Shaping a nanobody against a Sphingomonadales RNase H type-1 domain-containing protein

The starting design is a 118-residue nanobody that rests mainly its CDR2 and CDR3 loops against helices and a neighboring strand of its target, an RNase H type-1 domain-containing protein from Sphingomonadales.

Target sequence, possibly one domain of the protein: MAAGSRRKIFFDGGCQPNPGPMSAAVVVRGEAHFFDDLGDGSSTDAEWTALVLALTLAHDLGERDFDLVGDSREVIAQASGSTRCAPAALHHLARYSRIAALGPPRRLVWTPRAQNLAGIALARRAAGL

Starting nanobody: EVQLVESGGGLVQPGGSLRLSCAASDYTLSNSNNGWYRQAPGKGREFVAAIYIFGLTDYADSVKGRFTISRDNSKNTVYLQMNSLRAEDTAVYYCAAESFGGSGEIYWGQGTQVTVSS

This is the structural model for those sequences.
């Protein structure tokens, strides 16, 4: 692929009810990938799960120079090491870190919810679009 | 109830090969990260290999190049192909499935014995 291109990979997780069954979406190259049957958790658990799925999918697709973009400041800050990880999320961080050791994203980037393509994709699917 | 059942263990000479299988019931392995761990007598359980939800693999340095993890989603089964076996590979081998649930549950099999001896 051309040198210097940087891929943005969006992730979002949710659960309804909260806590409850989790789902996630990852958008890469304009294409939405949906994940269901992820077990139960909080909305924070779902967001961490979506981050892990996004990193794993990036590797599967052969992406090498990419940003992971999400709308949870808490998850982004904890995964990037900017803040201490909450004890309840340590297993998520451990899972993320193992996969990141095989090839980390260039950056973890926060975006407003209205601009998170993965969240938009989840909302569209929930509405039957 | 989730159950993981390992098979394929046995006695083999150094340099030999074995293929371990792990079949899951009441759980879809493709929805999780899967792994193999091993425990030798008197030692703690150690990581051997992992296959992630989309097929990315990872190995302990001690087995890299000799062992291959794979998954057959149609059979809901994870495999560990072990080549060039050595005495230090002697252990009980455990299959693991790491759920994405909020509690971080890891489902374990009951183990299969691998013994490498001349």
């Amino acid at each position: 692929m051309a040198a210097g291109s940087r891929r943005k990979i969006f992730f979002d997780g949710g659960c309804q009810p909260n806590p409850g069954p989790m789902s996630a979406a990852v958008v890469v190259r304009g294409e939405a990938h949906f994940f269901d049957d992820l077990g139960d958790g909080s909305s924070t658990d779902a967001e961490w799960t979506a981050l892990v799925l996004a990193l794993t999918l990036a590797h599967d697709l052969g992406e090498r120079d990419f940003d992971l973009v999400g709308d949870s400041r808490e998850v982004i800050a904890q995964a990037s090491g900017s803040t201490r990880c909450a004890p309840a999320a340590l297993h998520h961080l451990a899972r993320y870190s193992r996969i990141a050791a095989l090839g980390p994203p260039r950056r973890l980037v926060w975006t407003p919810r209205a601009q998170n393509l993965a969240g938009i994709a989840l909302a569209r699917r929930a509405a039957g679009l | 109830e989730v159950q993981l059942v390992e098979s394929g263990g046995g006695l083999v000479q150094p340099g030999g090969s074995l293929r371990l299988s792990c079949a899951a019931s009441d759980y879809t392995l493709s929805n999780s990260n899967n792994g193999w761990y091993r425990q030798a007598p008197g030692k703690g359980r150690e990581f051997v290999a992992a296959i992630y939800i989309f097929g990315l693999t990872d190995y302990a340095d001690s087995v890299k190049g000799r062992f291959t993890i794979s998954r057959d989603n149609s059979k809901n089964t994870v495999y560990l192909q072990m080549n060039s076996l050595r005495a230090e590979d002697t252990a009980v081998y455990y299959c693991a499935a790491e759920s994405f649930g909020g509690s971080g549950e890891i489902y374990w099999g009951q183990g299969t014995q691998v013994t490498v001896s001349s």

All structures here are computed, and each substitution's effect is inferred from the predicted interface, not measured. Residues are numbered sequentially, without an antibody numbering scheme.

In CDR2, binder Y52, I53, F54 and L56 cover a largely nonpolar patch that includes target F35, L53, T56, L57, I99 and L102. Binder D58 forms a salt bridge with target R98. In CDR3, binder F100 lies among target L38, T49, L53 and R95, and the glycines after it hydrogen-bond to the target strand.

Variant 1. What happens with G101S and E105P together? Binder G101 shares a backbone hydrogen bond with target L38, while E105, also in CDR3, has no consistent contact.

Result: Predicted binding is much weaker, and the starting design remains the running best. The nanobody cannot be placed reliably, so contacts offer no explanation and neither substitution can be singled out.

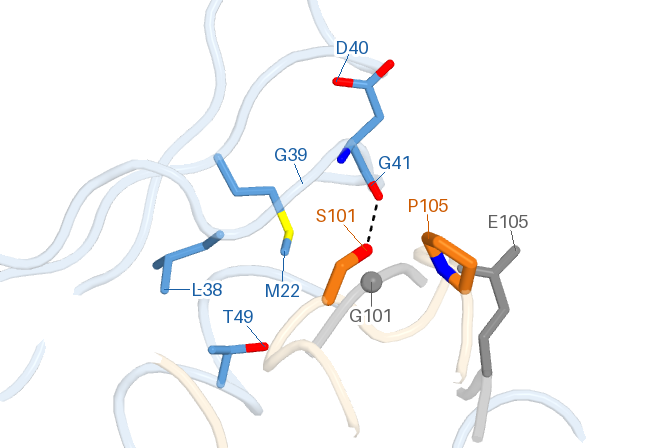
G101S and E105P near target L38, G39 and D40, with old side chains in gray, new ones in orange and target residues in blue. In every panel, a dashed line is a polar contact in that particular model; the text follows the consensus of the predictions, so the two can differ.

Variant 2. How does N33E fare in CDR1, where the asparagine only grazes target R95 and I99?

Result: It is predicted to improve binding and joins the running best. Binder E33 lies against target R95 and forms salt bridges with R95 and R98. Binder E98 also engages these arginines, while binder F47 and D58 lose contact with R98. A negative charge probably suits this positive patch.

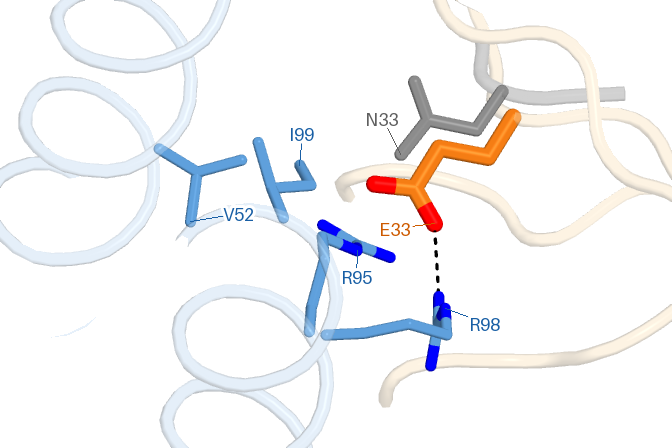
N33E beside target R95, R98 and I99.

Variant 3. What does Y52I do in CDR2, where the tyrosine rests against target I99?

Result: It is predicted to weaken binding greatly and is dropped. Isoleucine still meets target I99, and binder F100 gains a hydrogen bond to target T49, but binder E33 and E98 lose some contact with the target arginines. The broad ring may support the surrounding interface better than a branched chain.

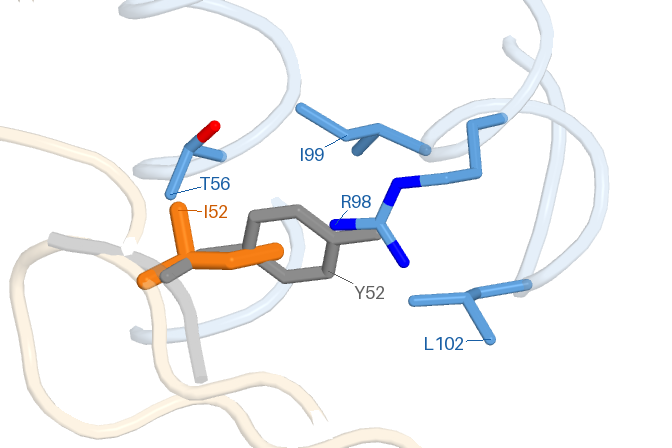
Y52I with target T56, R98, I99 and L102.

Variant 4. What about G101S alone? In the running best, this glycine lightly brushes target M22, L38, G39, D40 and H91.

Result: Predicted binding is stronger, so the running best now carries N33E and G101S. Serine restores the backbone hydrogen bond to target L38, perhaps because it is less flexible than glycine. This casts suspicion on E105P in variant 1, although that design also lacks N33E.

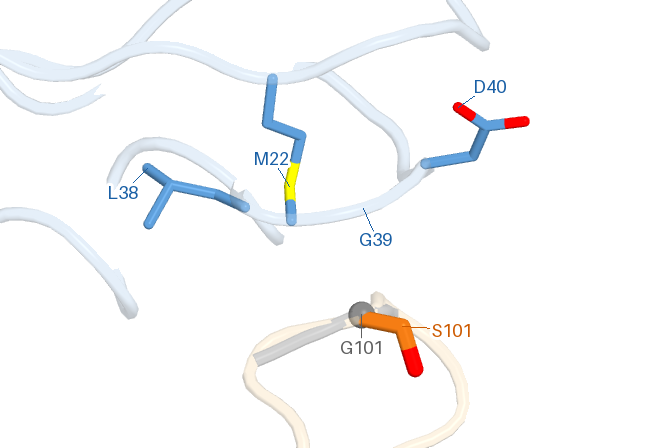
G101S alongside target M22, L38, G39 and D40.

Variant 5. What follows from G104R in CDR3, where glycine makes only faint contact with target H91?

Result: The substitution is expected to hurt and is not kept. Arginine leans on H91, but binder S101 and G102 lose their hydrogen bonds to target L38 and H91, respectively, and binder F100 leaves target L53. The added bulk may displace the loop.

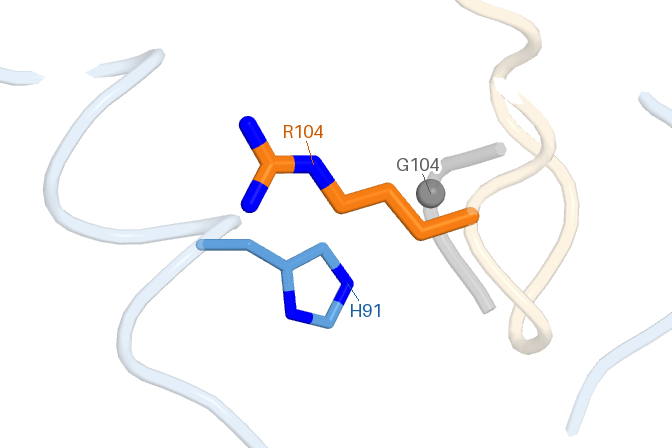
G104R next to target H91.

Variant 6. How does Y52I behave with S101 in place? Binder Y52 still sits against target I99.

Result: Predicted binding is again far weaker, and tyrosine stays. The I99 contact survives, but binder F100 loses target L53 and binder S101 loses its bond to target L38. The same outcome in both backgrounds suggests that tyrosine supplies more than a nonpolar contact.

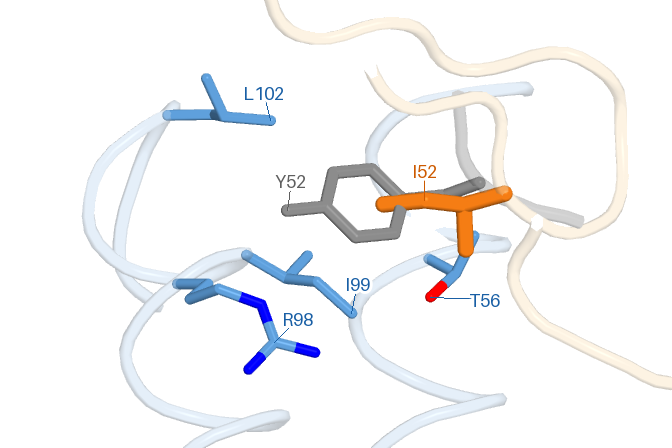
Y52I amid target T56, R98, I99 and L102.

Variant 7. What is the effect of S101D, replacing the serine whose backbone bonds to target L38?

Result: It is predicted to impair binding, so serine is retained. Aspartate touches target G39 but lacks the L38 bond. Repulsion from nearby target D40 may contribute.

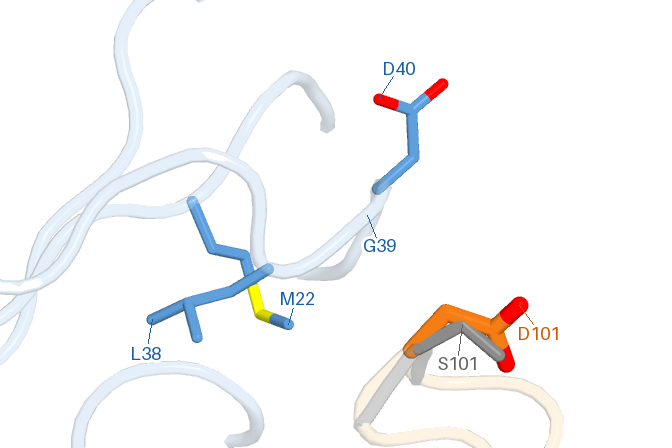
S101D near target L38, G39 and D40.

Variant 8. How does G102S compare? This CDR3 glycine uses its backbone to hydrogen-bond with target D40 and H91.

Result: Predicted binding is weaker, leaving the running best unchanged. Serine preserves those bonds, but neighboring binder S101 loses its bond to target L38. The loop may need glycine's backbone freedom here to align with the strand.

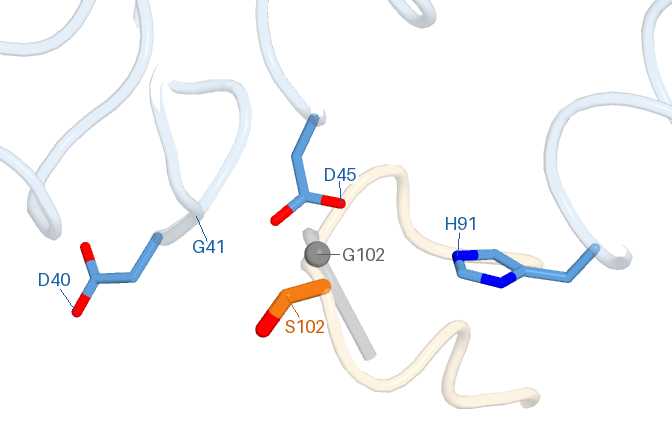
G102S with target D40, G41, D45 and H91.

Variant 9. What does D58E do in CDR2, where the aspartate now touches target L102?

Result: This substitution is predicted to weaken binding and is set aside. Glutamate keeps the charge but finds no lasting target contact, suggesting that the longer side chain fits less well.

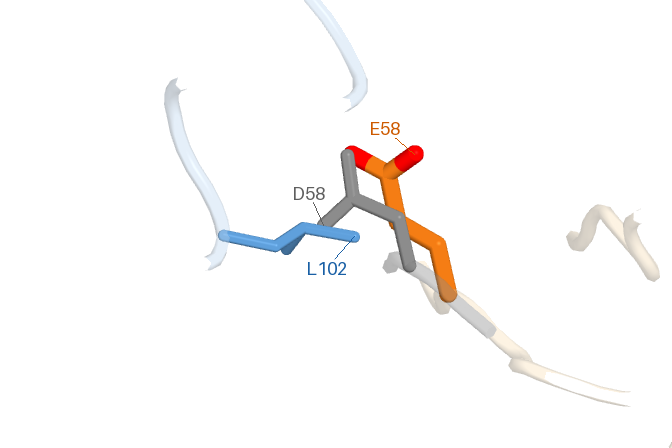
D58E beside target L102.

Variant 10. What happens when S30R accompanies G102S? Binder S30 in CDR1 has no regular target partner, while G102 bonds to target D40 and H91.

Result: The pair is expected to hurt badly, and neither is kept. Binder R30 finds no partner, and S102 holds only target D40. Binder I53, F100 and S101 lose contacts with target T56, L53 and L38, respectively. The drop exceeds that for G102S alone, so S30R seems to add harm, possibly by bringing positive charge toward the target arginines.

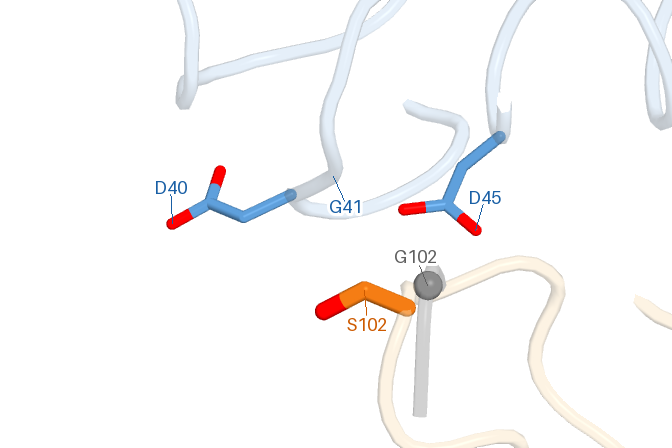
G102S near target D40, G41 and D45.

Variant 11. How does I53V fare in CDR2, where isoleucine contacts target L53 and T56?

Result: Predicted binding is about the same, and the running best keeps isoleucine. The shorter valine reaches only target L53, suggesting that the T56 contact from this position matters little.

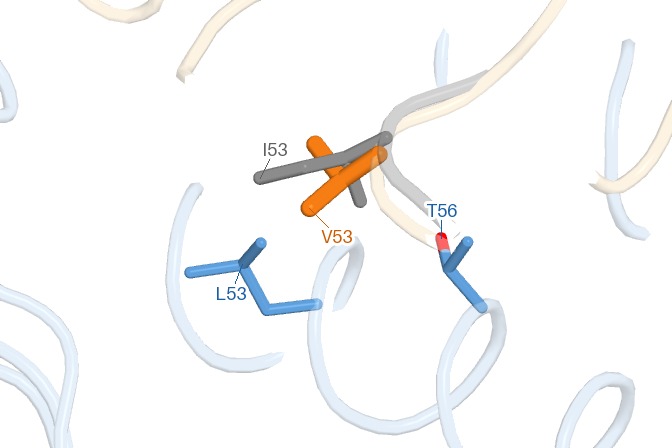
I53V with target L53 and T56.

Variant 12. What comes of I53Y with D58T? Binder I53 meets target L53 and T56, and binder D58 meets target L102.

Result: Together they are predicted to impair binding and are discarded. Tyrosine touches target F35 and L53, and threonine keeps L102, but binder S101 loses its bond to target L38. The larger ring might disturb CDR3, though the substitutions' effects cannot be separated.

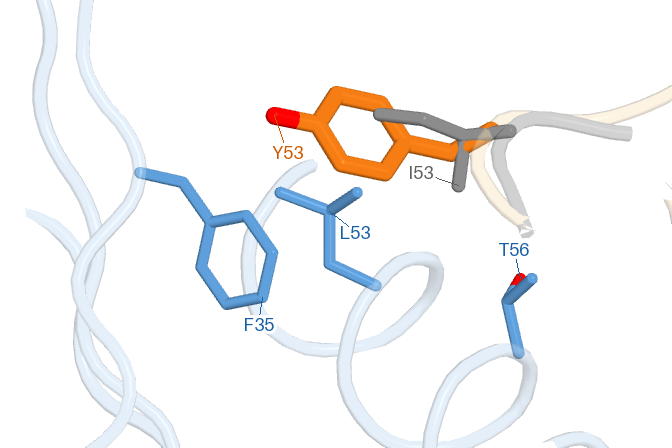
I53Y among target F35, L53 and T56.

Variant 13. What does F54W do in CDR2, where phenylalanine lies against target F35, T56, L57 and D60?

Result: Predicted binding is weaker, and the substitution is not adopted. Tryptophan keeps all these neighbors and adds target L53, so the contacts do not explain the loss. Its larger ring may fit the site awkwardly.

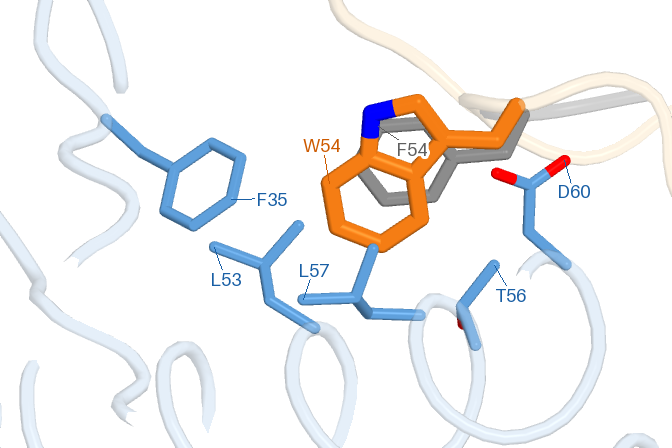
F54W with target F35, L53, T56, L57 and D60.

Variant 14. How does S101H compare with the serine, which bonds through its backbone to target L38?

Result: Histidine is expected to hurt, so serine stays. The ring rests on target D40, the L38 bond disappears, and binder I53 loses target T56. As with aspartate, a side chain larger than serine seems to spoil the backbone pairing.

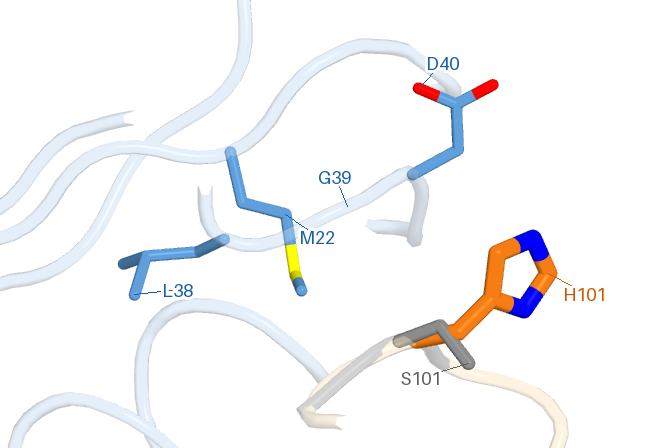
S101H alongside target L38, G39 and D40.

Variant 15. What follows from D58K and S99R? Binder D58 touches target L102, and the backbone of binder S99 in CDR3 hydrogen-bonds to target R95.

Result: The pair is predicted to weaken binding sharply and is dropped. Lysine has no stable contact, while arginine loses the hydrogen bond and merely skims target G39 and R95. Both add positive charge, which the target arginines may repel, but their shares of the loss are unknown.

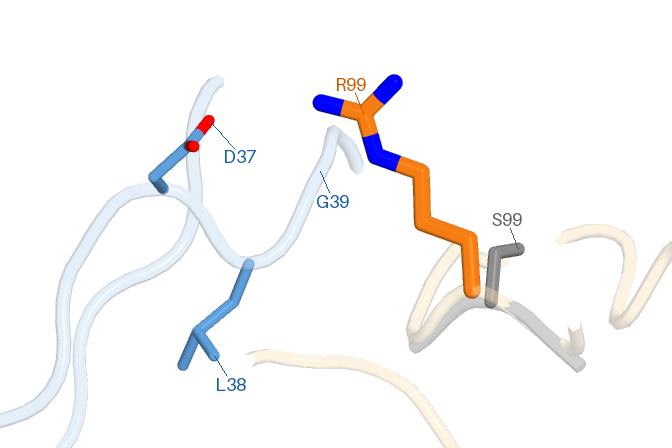
S99R near target D37, L38 and G39.

Variant 16. What about I53Q with G104V? Binder I53 contacts target L53 and T56, while binder G104 just brushes target H91.

Result: Predicted binding is weaker, and the running best stands. Glutamine keeps only target L53, and valine settles against H91, while binder S101 and G102 lose their bonds to target L38 and H91. The resemblance to G104R hints at trouble with bulk at position 104, although the polar glutamine may also contribute.

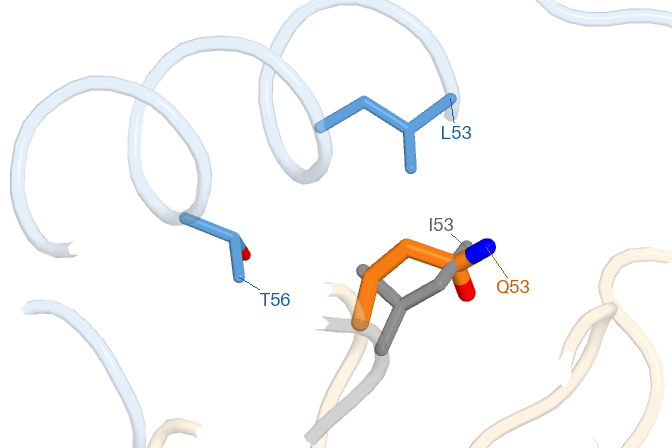
I53Q beside target L53 and T56.

Variant 17. How do E33D and F54V fare together? Binder E33 forms salt bridges with target R95 and R98, and binder F54 contacts target F35, T56, L57 and D60.

Result: They are predicted to strengthen binding, and both enter the running best. Aspartate keeps the R95 salt bridge, and valine keeps the phenylalanine's neighbors. Binder Y52 gains target T56, binder L56 trades target L102 for D60, and binder E98 adds a backbone hydrogen bond to target R95, while binder I53 loses its contacts. Shorter side chains may let the loops settle differently, but neither substitution can be credited alone.

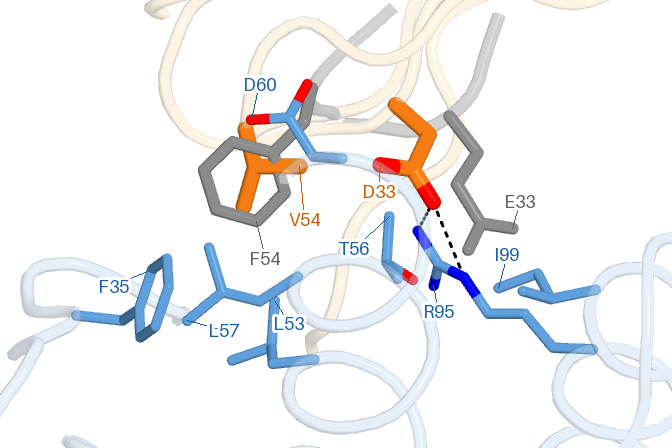
F54V and E33D with target F35, T56, L57, D60 and R95.

Variant 17 is the best design overall. It differs from the start by N33D, F54V and G101S, its interface is confidently modelled, and its predicted binding is far stronger.

Final nanobody: EVQLVESGGGLVQPGGSLRLSCAASDYTLSNSDNGWYRQAPGKGREFVAAIYIVGLTDYADSVKGRFTISRDNSKNTVYLQMNSLRAEDTAVYYCAAESFSGSGEIYWGQGTQVTVSS

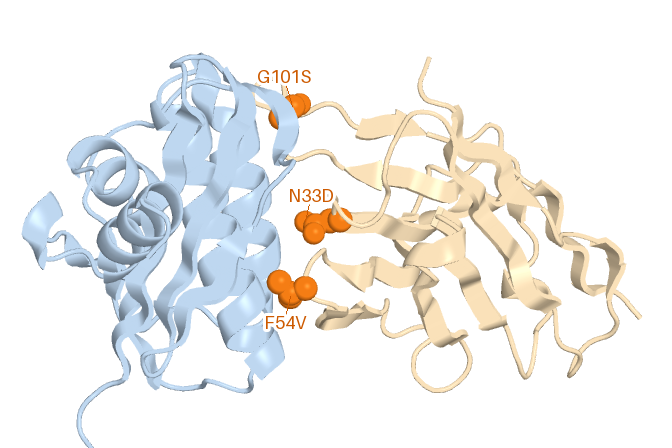
The whole final complex, with the target in pale blue, the binder in pale orange and side chains that differ from the start as orange spheres.

Against this target, the predictions favor acidic side chains at binder positions 33 and 98, facing the patch formed by target R95 and R98. In CDR2, they favor tyrosine at 52 against target T56 and I99, and a nonpolar side chain smaller than tryptophan at 54, with valine seen only alongside D33. Binder L56 completes this surface at target H59 and D60, while position 53 tolerates isoleucine or valine.

In CDR3, the favored arrangement seats binder F100 among target L38, T49, L53 and R95, bonds the backbone of binder S99 to R95, and pairs the following backbone with target L38 and D40. Serine at 101 and glycine at 102 and 104 suit that pairing best among the residues tried. The predictions argue against replacing binder Y52 with isoleucine, lengthening binder D58, adding positive charge near the interface, or crowding CDR3 with side chains that gain a contact at the expense of backbone hydrogen bonds.